# Fitting a minibinder to the helical face of a hemerythrin-like protein

The binder covered a helical surface on a hemerythrin-like metal-binding domain-containing protein from Lachnospiraceae. That surface ran from a nonpolar patch of leucines and a cysteine, across an acidic stretch, to a cluster of tyrosines. The 67-residue minibinder met it mainly with its first helix and first strand.

Target sequence: MFDFKFDWCKEMECGVPAIDDQHQILFHIGREMEQLIMHGCQNATTKELLDIVCELREYTSYHFYTEEDLMLKYNYPETDQHKQSHAVFRASIIDIDLPRLGKHPEEMVPQIKDHLQDFLFNHVMVEDQALGRYLVSSMKE

Starting binder sequence: QEYTPEEERELFRAARYRAAERLIRLRIGSKDVGPPTYLFFPDDPEYKDEAAAALRAKFPDADLEIR

Co-folded model of the target and the binder:
């Protein structure tokens, strides 16, 4: 009866395969956090906690780099606004206190999961739908 | 379990290295043509250089951008 929020569905696709594949990986990272919460964060090893957060940091940075490269290549009109959204989220996950995560996972993991959830809903359903429409149109030329 | 500050640092470094390896392997498997695989090692410049050397040796054909 756990209420999983990171459920990928086809309506979330923006039409650019690389972006859609990367979004599914980010949803998977979110699901891993939900599974830690479901099983009790105190039962996770330090290795498990650090692996999830470091995976989130690395994959998010790579994902944003991918989108920003595409926006530059195709002269996306809303590049500055989209990059600002990326910068805000990136800064927040860099600021995660890894020692505190290890000592208080029951407080930290739900906060990180909720933050990722809030970001991805807007990012995938609003920002990247607009980007995807633009890129699909531009790539057909 | 309690860790000394040095043990914590080594755990952090190991986790960051594992995350980087995982990303490189995902990128190789995807066969995506695009920008370099971007890897980010904030606030640990000594480890960044060590990790970069090890990753480039392990994946000599990967196109890596390490910051």
């Amino acid at each position: 009866m756990f209420d999983f929020k990171f459920d990928w569905c086809k309506e979330m696709e923006c039409g650019v395969p690389a972006i859609d594949d990367q979004h599914q990986i980010l949803f998977h990272i979110g699901r891993e956090m939900e599974q830690l919460i479901m099983h009790g964060c105190q039962n996770a090893t330090t290795k498990e906690l650090l692996d999830i957060v470091c995976e989130l940091r690395e994959y998010t940075s790579y994902h944003f780099y991918t989108e920003e490269d595409l926006m530059l290549k195709y002269n996306y009109p809303e590049t500055d606004q989209h990059k600002q959204s990326h910068a805000v989220f990136r800064a927040s996950i860099i600021d995660i206190d890894l020692p505190r995560l290890g000592k208080h996972p029951e407080e930290m993991v739900p906060q990180i999961k909720d933050h990722l959830q809030d970001f991805l809903f807007n990012h995938v359903m609003v920002e990247d739908q607009a980007l995807g429409r633009y890129l699909v149109s531009s790539m057909k030329e | 379990q309690e860790y000394t500050p040095e043990e914590e640092r080594e755990l952090f470094r190991a986790a960051r290295y594992r995350a980087a390896e995982r990303l490189i392997r995902l990128r190789i498997g995807s066969k995506d043509v695009g920008p370099p695989t971007y890897l980010f090692f904030p606030d640990d410049p000594e480890y960044k250089d060590e990790a970069a050397a090890a990753l480039r040796a392990k994946f000599p054909d990967a196109d890596l951008e390490i910051r």

All structures and the effects of all replacements were predicted by computer, not measured. Each design was built on the best one so far, called the baseline, and compared with it.

## The first helix and the strands

R18A removed a binder arginine that formed a salt bridge with the target's Asp51 and lay against its like-charged Lys47. Predicted binding was greatly reduced. Ala18 made no lasting contact with the target, suggesting that the arginine's bridge and packing had outweighed any repulsion from the lysine.

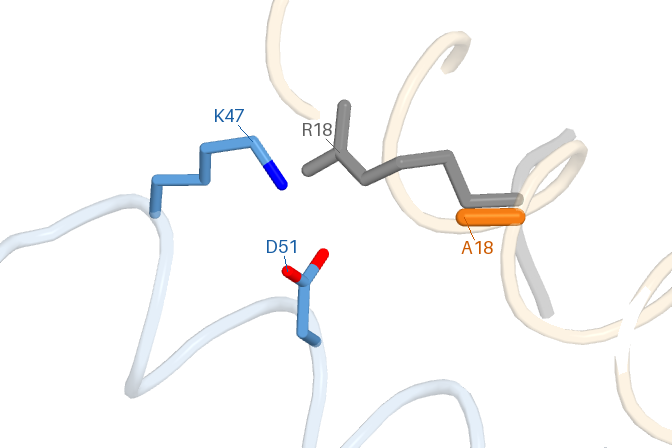
R18A beside target Lys47 and Asp51, with the old side chain in gray, the new one in orange and target residues in blue. The close-ups each come from a single predicted structure, whose polar contacts are dashed; the description keeps to bonds found in a majority of the models.

In the binder's first strand, Y38V replaced a tyrosine that rested against target Tyr62 and Tyr65. Predicted binding was essentially unchanged, and the baseline stayed. Val38 kept only the Tyr65 contact, while binder Phe40 gained contact with Tyr65 and left target Ile94. A ring at position 38 therefore seemed dispensable.

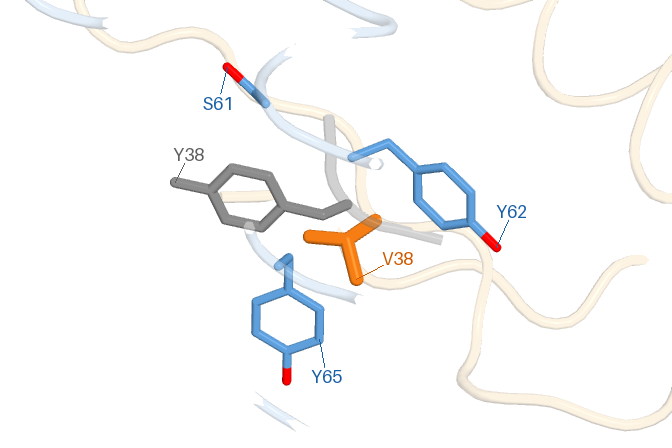
Y38V with target Ser61, Tyr62 and Tyr65.

E65D shortened a glutamate in the binder's second strand that had no stable contact with the target. The design showed about the same predicted binding and was not kept. Asp65 also stayed clear of the target, so the interface probably saw little difference between the two acids.

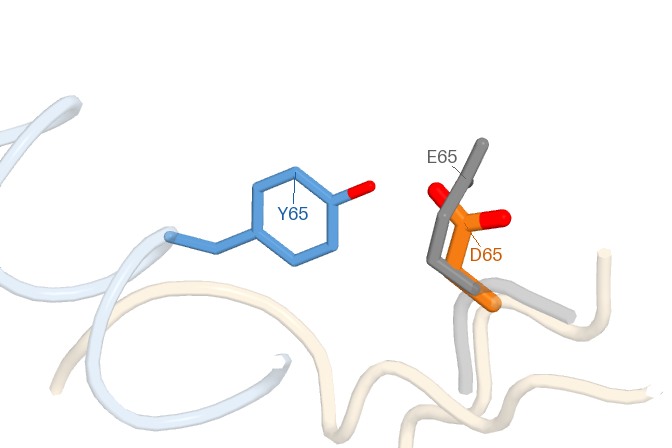
The binder replacement E65D, shown with the target's Tyr65.

## The nonpolar patch

A15V enlarged an alanine in the binder's first helix that sat against target Leu50 and Cys54. Predicted binding became much weaker. No reliable bound arrangement emerged, so new contacts could not be assigned. Valine's branched side chain may have needed more room than this site offered.

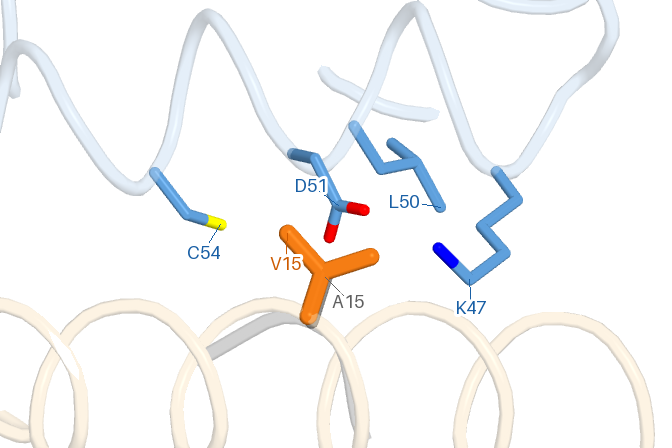
A15V laid onto the baseline pose, with target Lys47, Leu50, Asp51 and Cys54.

A15Y put an aromatic ring in place of the same methyl group, facing target Leu50 and Cys54. This sharply reduced predicted binding, and the binder could not be placed with confidence. A tyrosine can cover nonpolar surface well, but here it probably kept the helices from approaching each other.

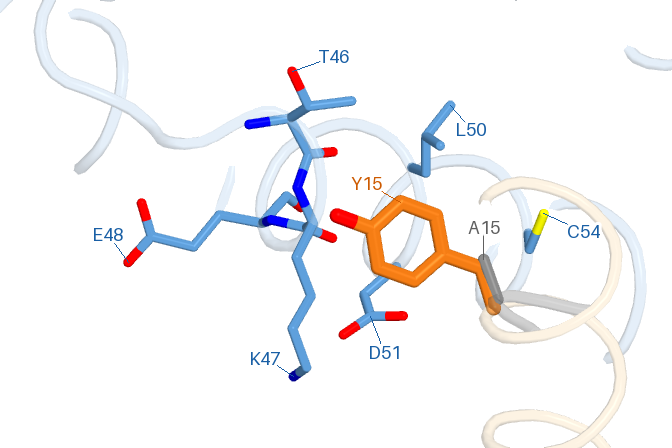
A15Y superimposed on the baseline pose, with target residues including Leu50, Asp51 and Cys54.

Nearer the start of the helix, E8I replaced a binder glutamate that only grazed target Pro99. Predicted binding was weaker. Ile8 brushed target Thr46, Leu50 and Leu98, while binder Phe12 traded contact with target Pro99 for Cys54. The isoleucine apparently added no firm packing, though these shifts did not clearly explain the loss.

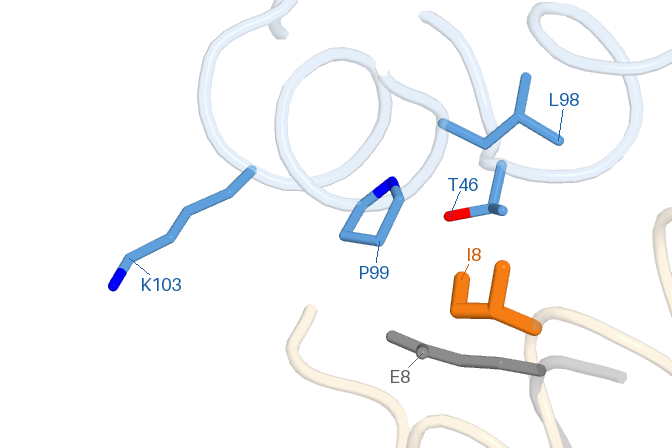
E8I with target Thr46, Leu98, Pro99 and Lys103.

## The acidic stretch and neighboring tyrosines

L23P changed a leucine in the binder's first helix that packed against target Tyr59 and Tyr62. Predicted binding fell steeply, leaving no dependable model of the complex. Proline lacks the backbone NH needed for helical hydrogen bonding, so it probably disturbed the helix as well as removing the leucine's packing.

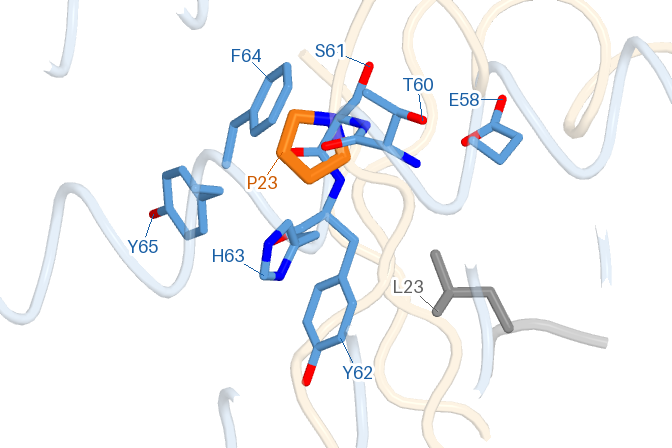
L23P laid onto the baseline pose, with target residues including Glu58, Ser61, Tyr62 and Tyr65.

R18Y exchanged the binder arginine that paired with target Asp51, beside Lys47, for a neutral ring. The result was far weaker predicted binding, with the binder's position uncertain. Tyrosine could not supply a salt bridge, and its rigid bulk may also have fitted poorly.

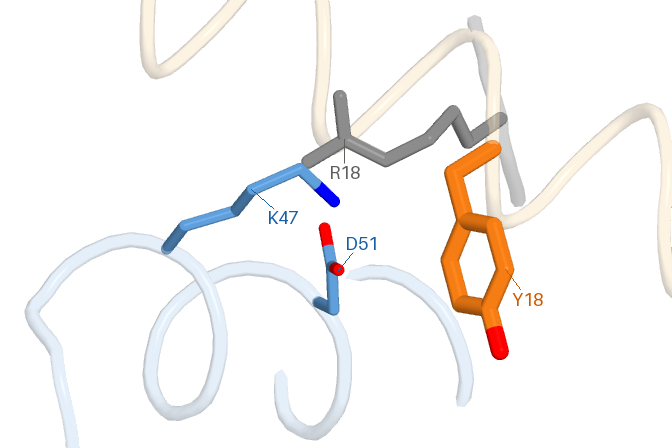
R18Y near target Lys47 and Asp51.

L23F offered target Tyr59 and Tyr62 an aromatic partner in place of the binder's leucine. Predicted binding was reduced. Phe23 touched both tyrosines and target Glu58, which binder Arg16 now also reached, but binder Ala15 lost contact with target Cys54. The ring may have nudged the helix out of its close fit.

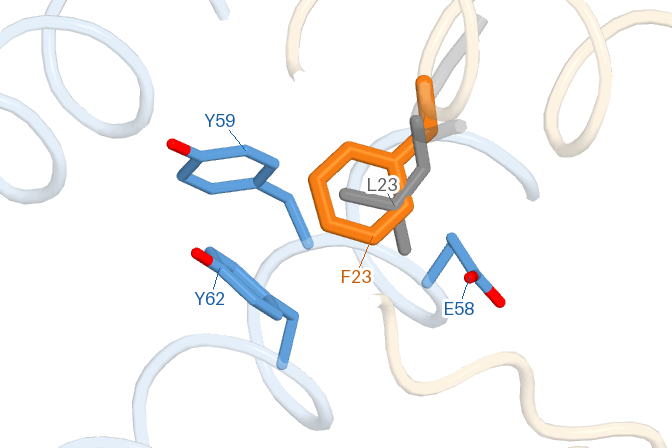
L23F among target Glu58, Tyr59 and Tyr62.

R18K kept a positive charge where the binder's arginine bridged to target Asp51 and leaned on Lys47. Predicted binding was weaker than for the baseline. Lys18 retained the salt bridge and packed against Asp51, but stopped packing against Lys47 while remaining near its charge. In this setting, charge alone apparently did not replace everything arginine provided.

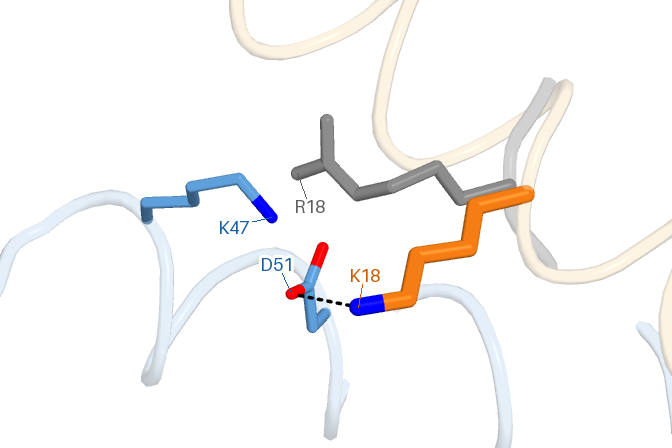
R18K with target Lys47 and Asp51.

L23M substituted a flexible, unbranched side chain for the binder leucine lying on target Tyr59 and Tyr62. Predicted binding declined. Met23 kept both contacts and added target Glu58, as phenylalanine had. Leucine's compact, branched shape seemed to suit the site better than extra reach did.

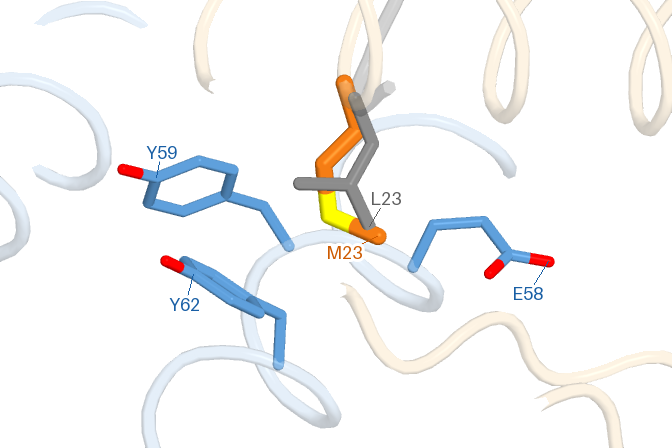
L23M beside target Glu58, Tyr59 and Tyr62.

F40Y added a hydroxyl to a binder strand residue that touched target Ser61 and Ile94 and hydrogen-bonded through its backbone to Glu58. Predicted binding was effectively unchanged, so phenylalanine stayed. Tyr40 preserved those interactions and also reached target Arg90, a contact that appeared to add little.

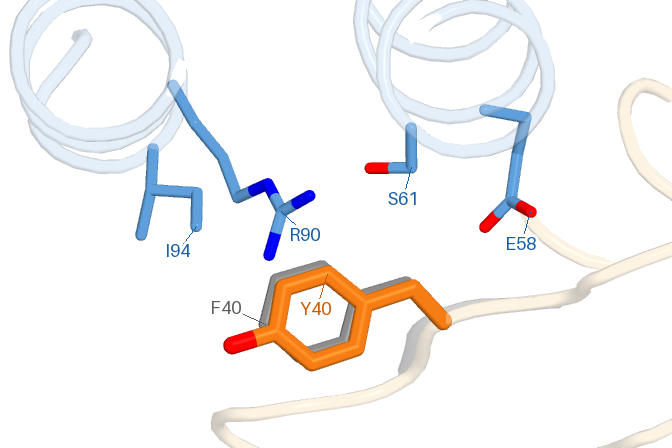
F40Y with target Glu58, Ser61, Arg90 and Ile94.

A19Y introduced a large ring where the binder's helix met target Cys54 and Glu58 through an alanine. Predicted binding was much reduced, and no trustworthy complex was obtained. Position 19 lay one helical turn from position 15 and probably shared its shortage of space.

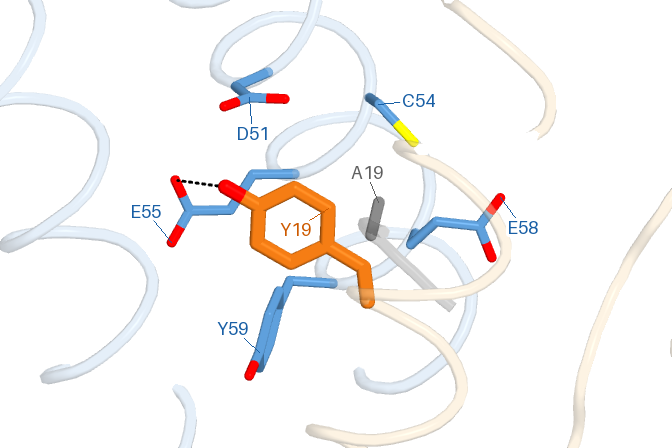
A19Y with target Asp51, Cys54, Glu55, Glu58 and Tyr59.

## The loop beside the tyrosine cluster

P35H replaced a proline in a binder loop that made only glancing contact with target Asp69. Predicted binding improved, and this design became the baseline. His35 packed against target Tyr62 and Thr66 and hydrogen-bonded to Tyr62, while binder Arg67 gained a salt bridge with Asp69. The gain plausibly came from a ring suited to this partly aromatic, partly polar surface, perhaps helped by a less constrained backbone.

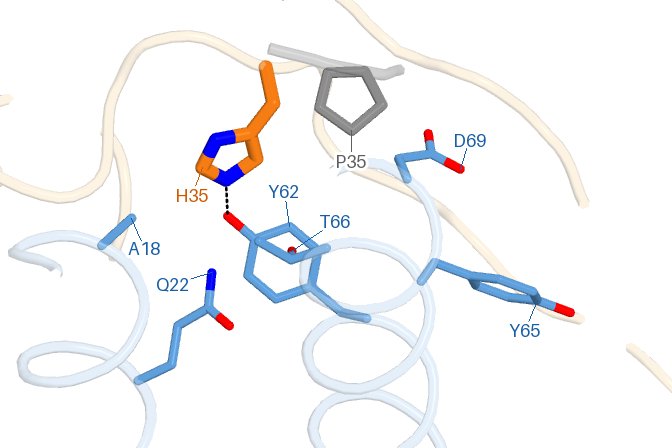
P35H with target residues including Tyr62, Thr66 and Asp69.

## The middle of the binder's helix

With His35 in place, R18K again replaced the binder arginine that contacted target Asp51 and Lys47. This time predicted binding was about unchanged, and arginine was retained. Lys18 kept the Asp51 bridge, and binder Leu11, Ala19 and Phe40 gained contacts with target Leu50, Glu55 and Tyr62, respectively. Hydrogen bonds from binder His35 to target Tyr62 and from binder Tyr38 to target Asp69 disappeared, as did Phe40's contact with target Arg90. These shifts may have balanced out, making lysine's cost depend on the rest of the binder.

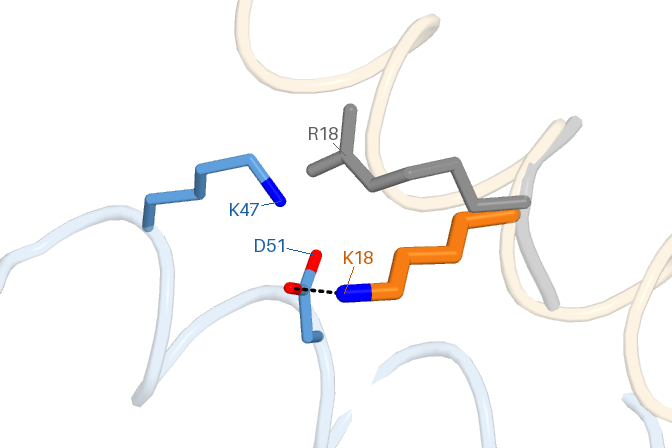
R18K in the His35 design, beside target Lys47 and Asp51.

A19N placed a polar amide at the binder alanine that, in this baseline, rested on target Cys54. Predicted binding was far weaker, and the bound position was unresolved. Asparagine and tyrosine differ greatly in shape but are both larger than alanine, which pointed to crowding as the shared cause.

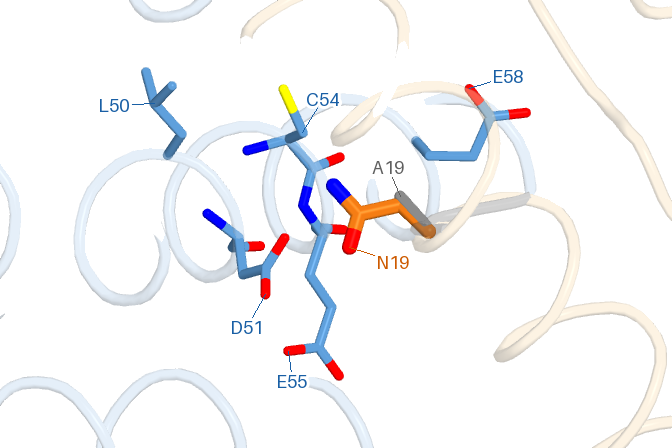
A19N overlaid on the baseline pose, with target residues including Cys54, Glu55 and Glu58.

A15F set a wholly nonpolar ring where the binder's alanine touched target Leu50 and Cys54. Predicted binding dropped sharply, with no credible placement of the binder. Together with valine and tyrosine, this suggested a size limit that hydrophobicity could not overcome.

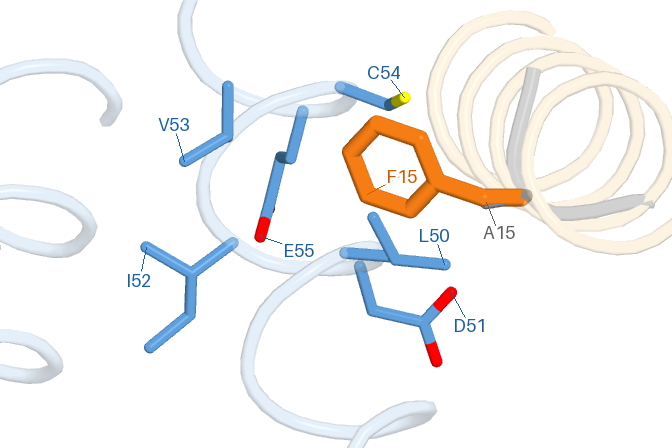
A15F laid onto the baseline pose, with target residues including Leu50, Asp51 and Cys54.

A20H lengthened a binder alanine that only just reached target Glu58. Predicted binding was stronger, and the replacement joined P35H in the baseline. His20 packed against Glu58 and hydrogen-bonded to it. Binder Arg16 also met Glu58, and binder Tyr3 and Glu8 settled against target Leu98. Meanwhile, binder Phe40 lost its backbone hydrogen bond to Glu58 and its contacts with target Arg90 and Ile94. Unlike positions 15 and 19, this site apparently had room for a larger side chain that could engage the acid.

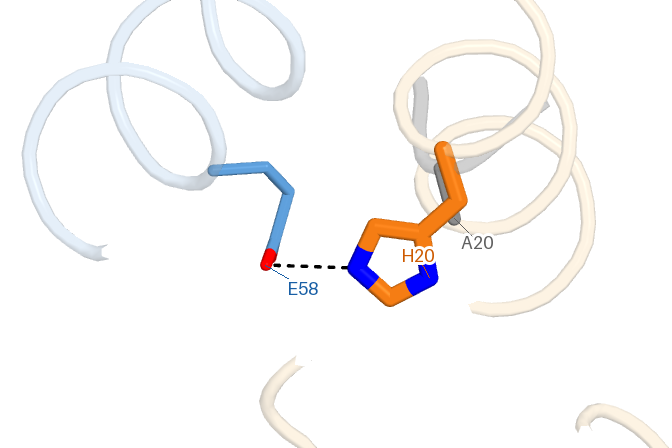
A20H beside target Glu58.

## The interface as a whole

The best design overall carried P35H and A20H. Its predicted binding was much stronger than that of the starting binder, and its interface was modelled with confidence.

Final binder sequence: QEYTPEEERELFRAARYRAHERLIRLRIGSKDVGHPTYLFFPDDPEYKDEAAAALRAKFPDADLEIR

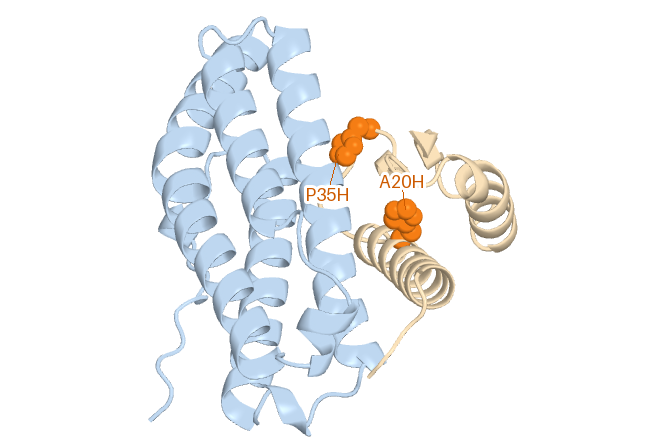
The final complex, with the target in pale blue, the binder in pale orange and the side chains introduced by P35H and A20H as orange spheres.

The predictions favored a binder helix lying close against target Leu50 and Cys54, with small alanines at positions 15 and 19 and Phe12 covering the adjoining nonpolar surface. Along the acidic stretch, they favored positive charges and hydrogen-bond donors. Binder Arg18 paired with target Asp51, Arg22 with Glu32 and Glu55, and Arg16 and His20 with Glu58. Arginine was the safer choice at position 18, since lysine matched it only once His35 was present.

At the target's tyrosines, the predictions favored leucine at binder position 23 and histidine at 35. His35 still packed against target Tyr62 in the final design without its hydrogen bond, so that bond seemed inessential. Binder positions 38, 40 and 65 tolerated the replacements tried, without benefit.

The changes to avoid, judging by predicted binding, were extra bulk at binder positions 15 and 19, loss of the positive charge at 18, isoleucine at 8, and proline, phenylalanine or methionine at 23.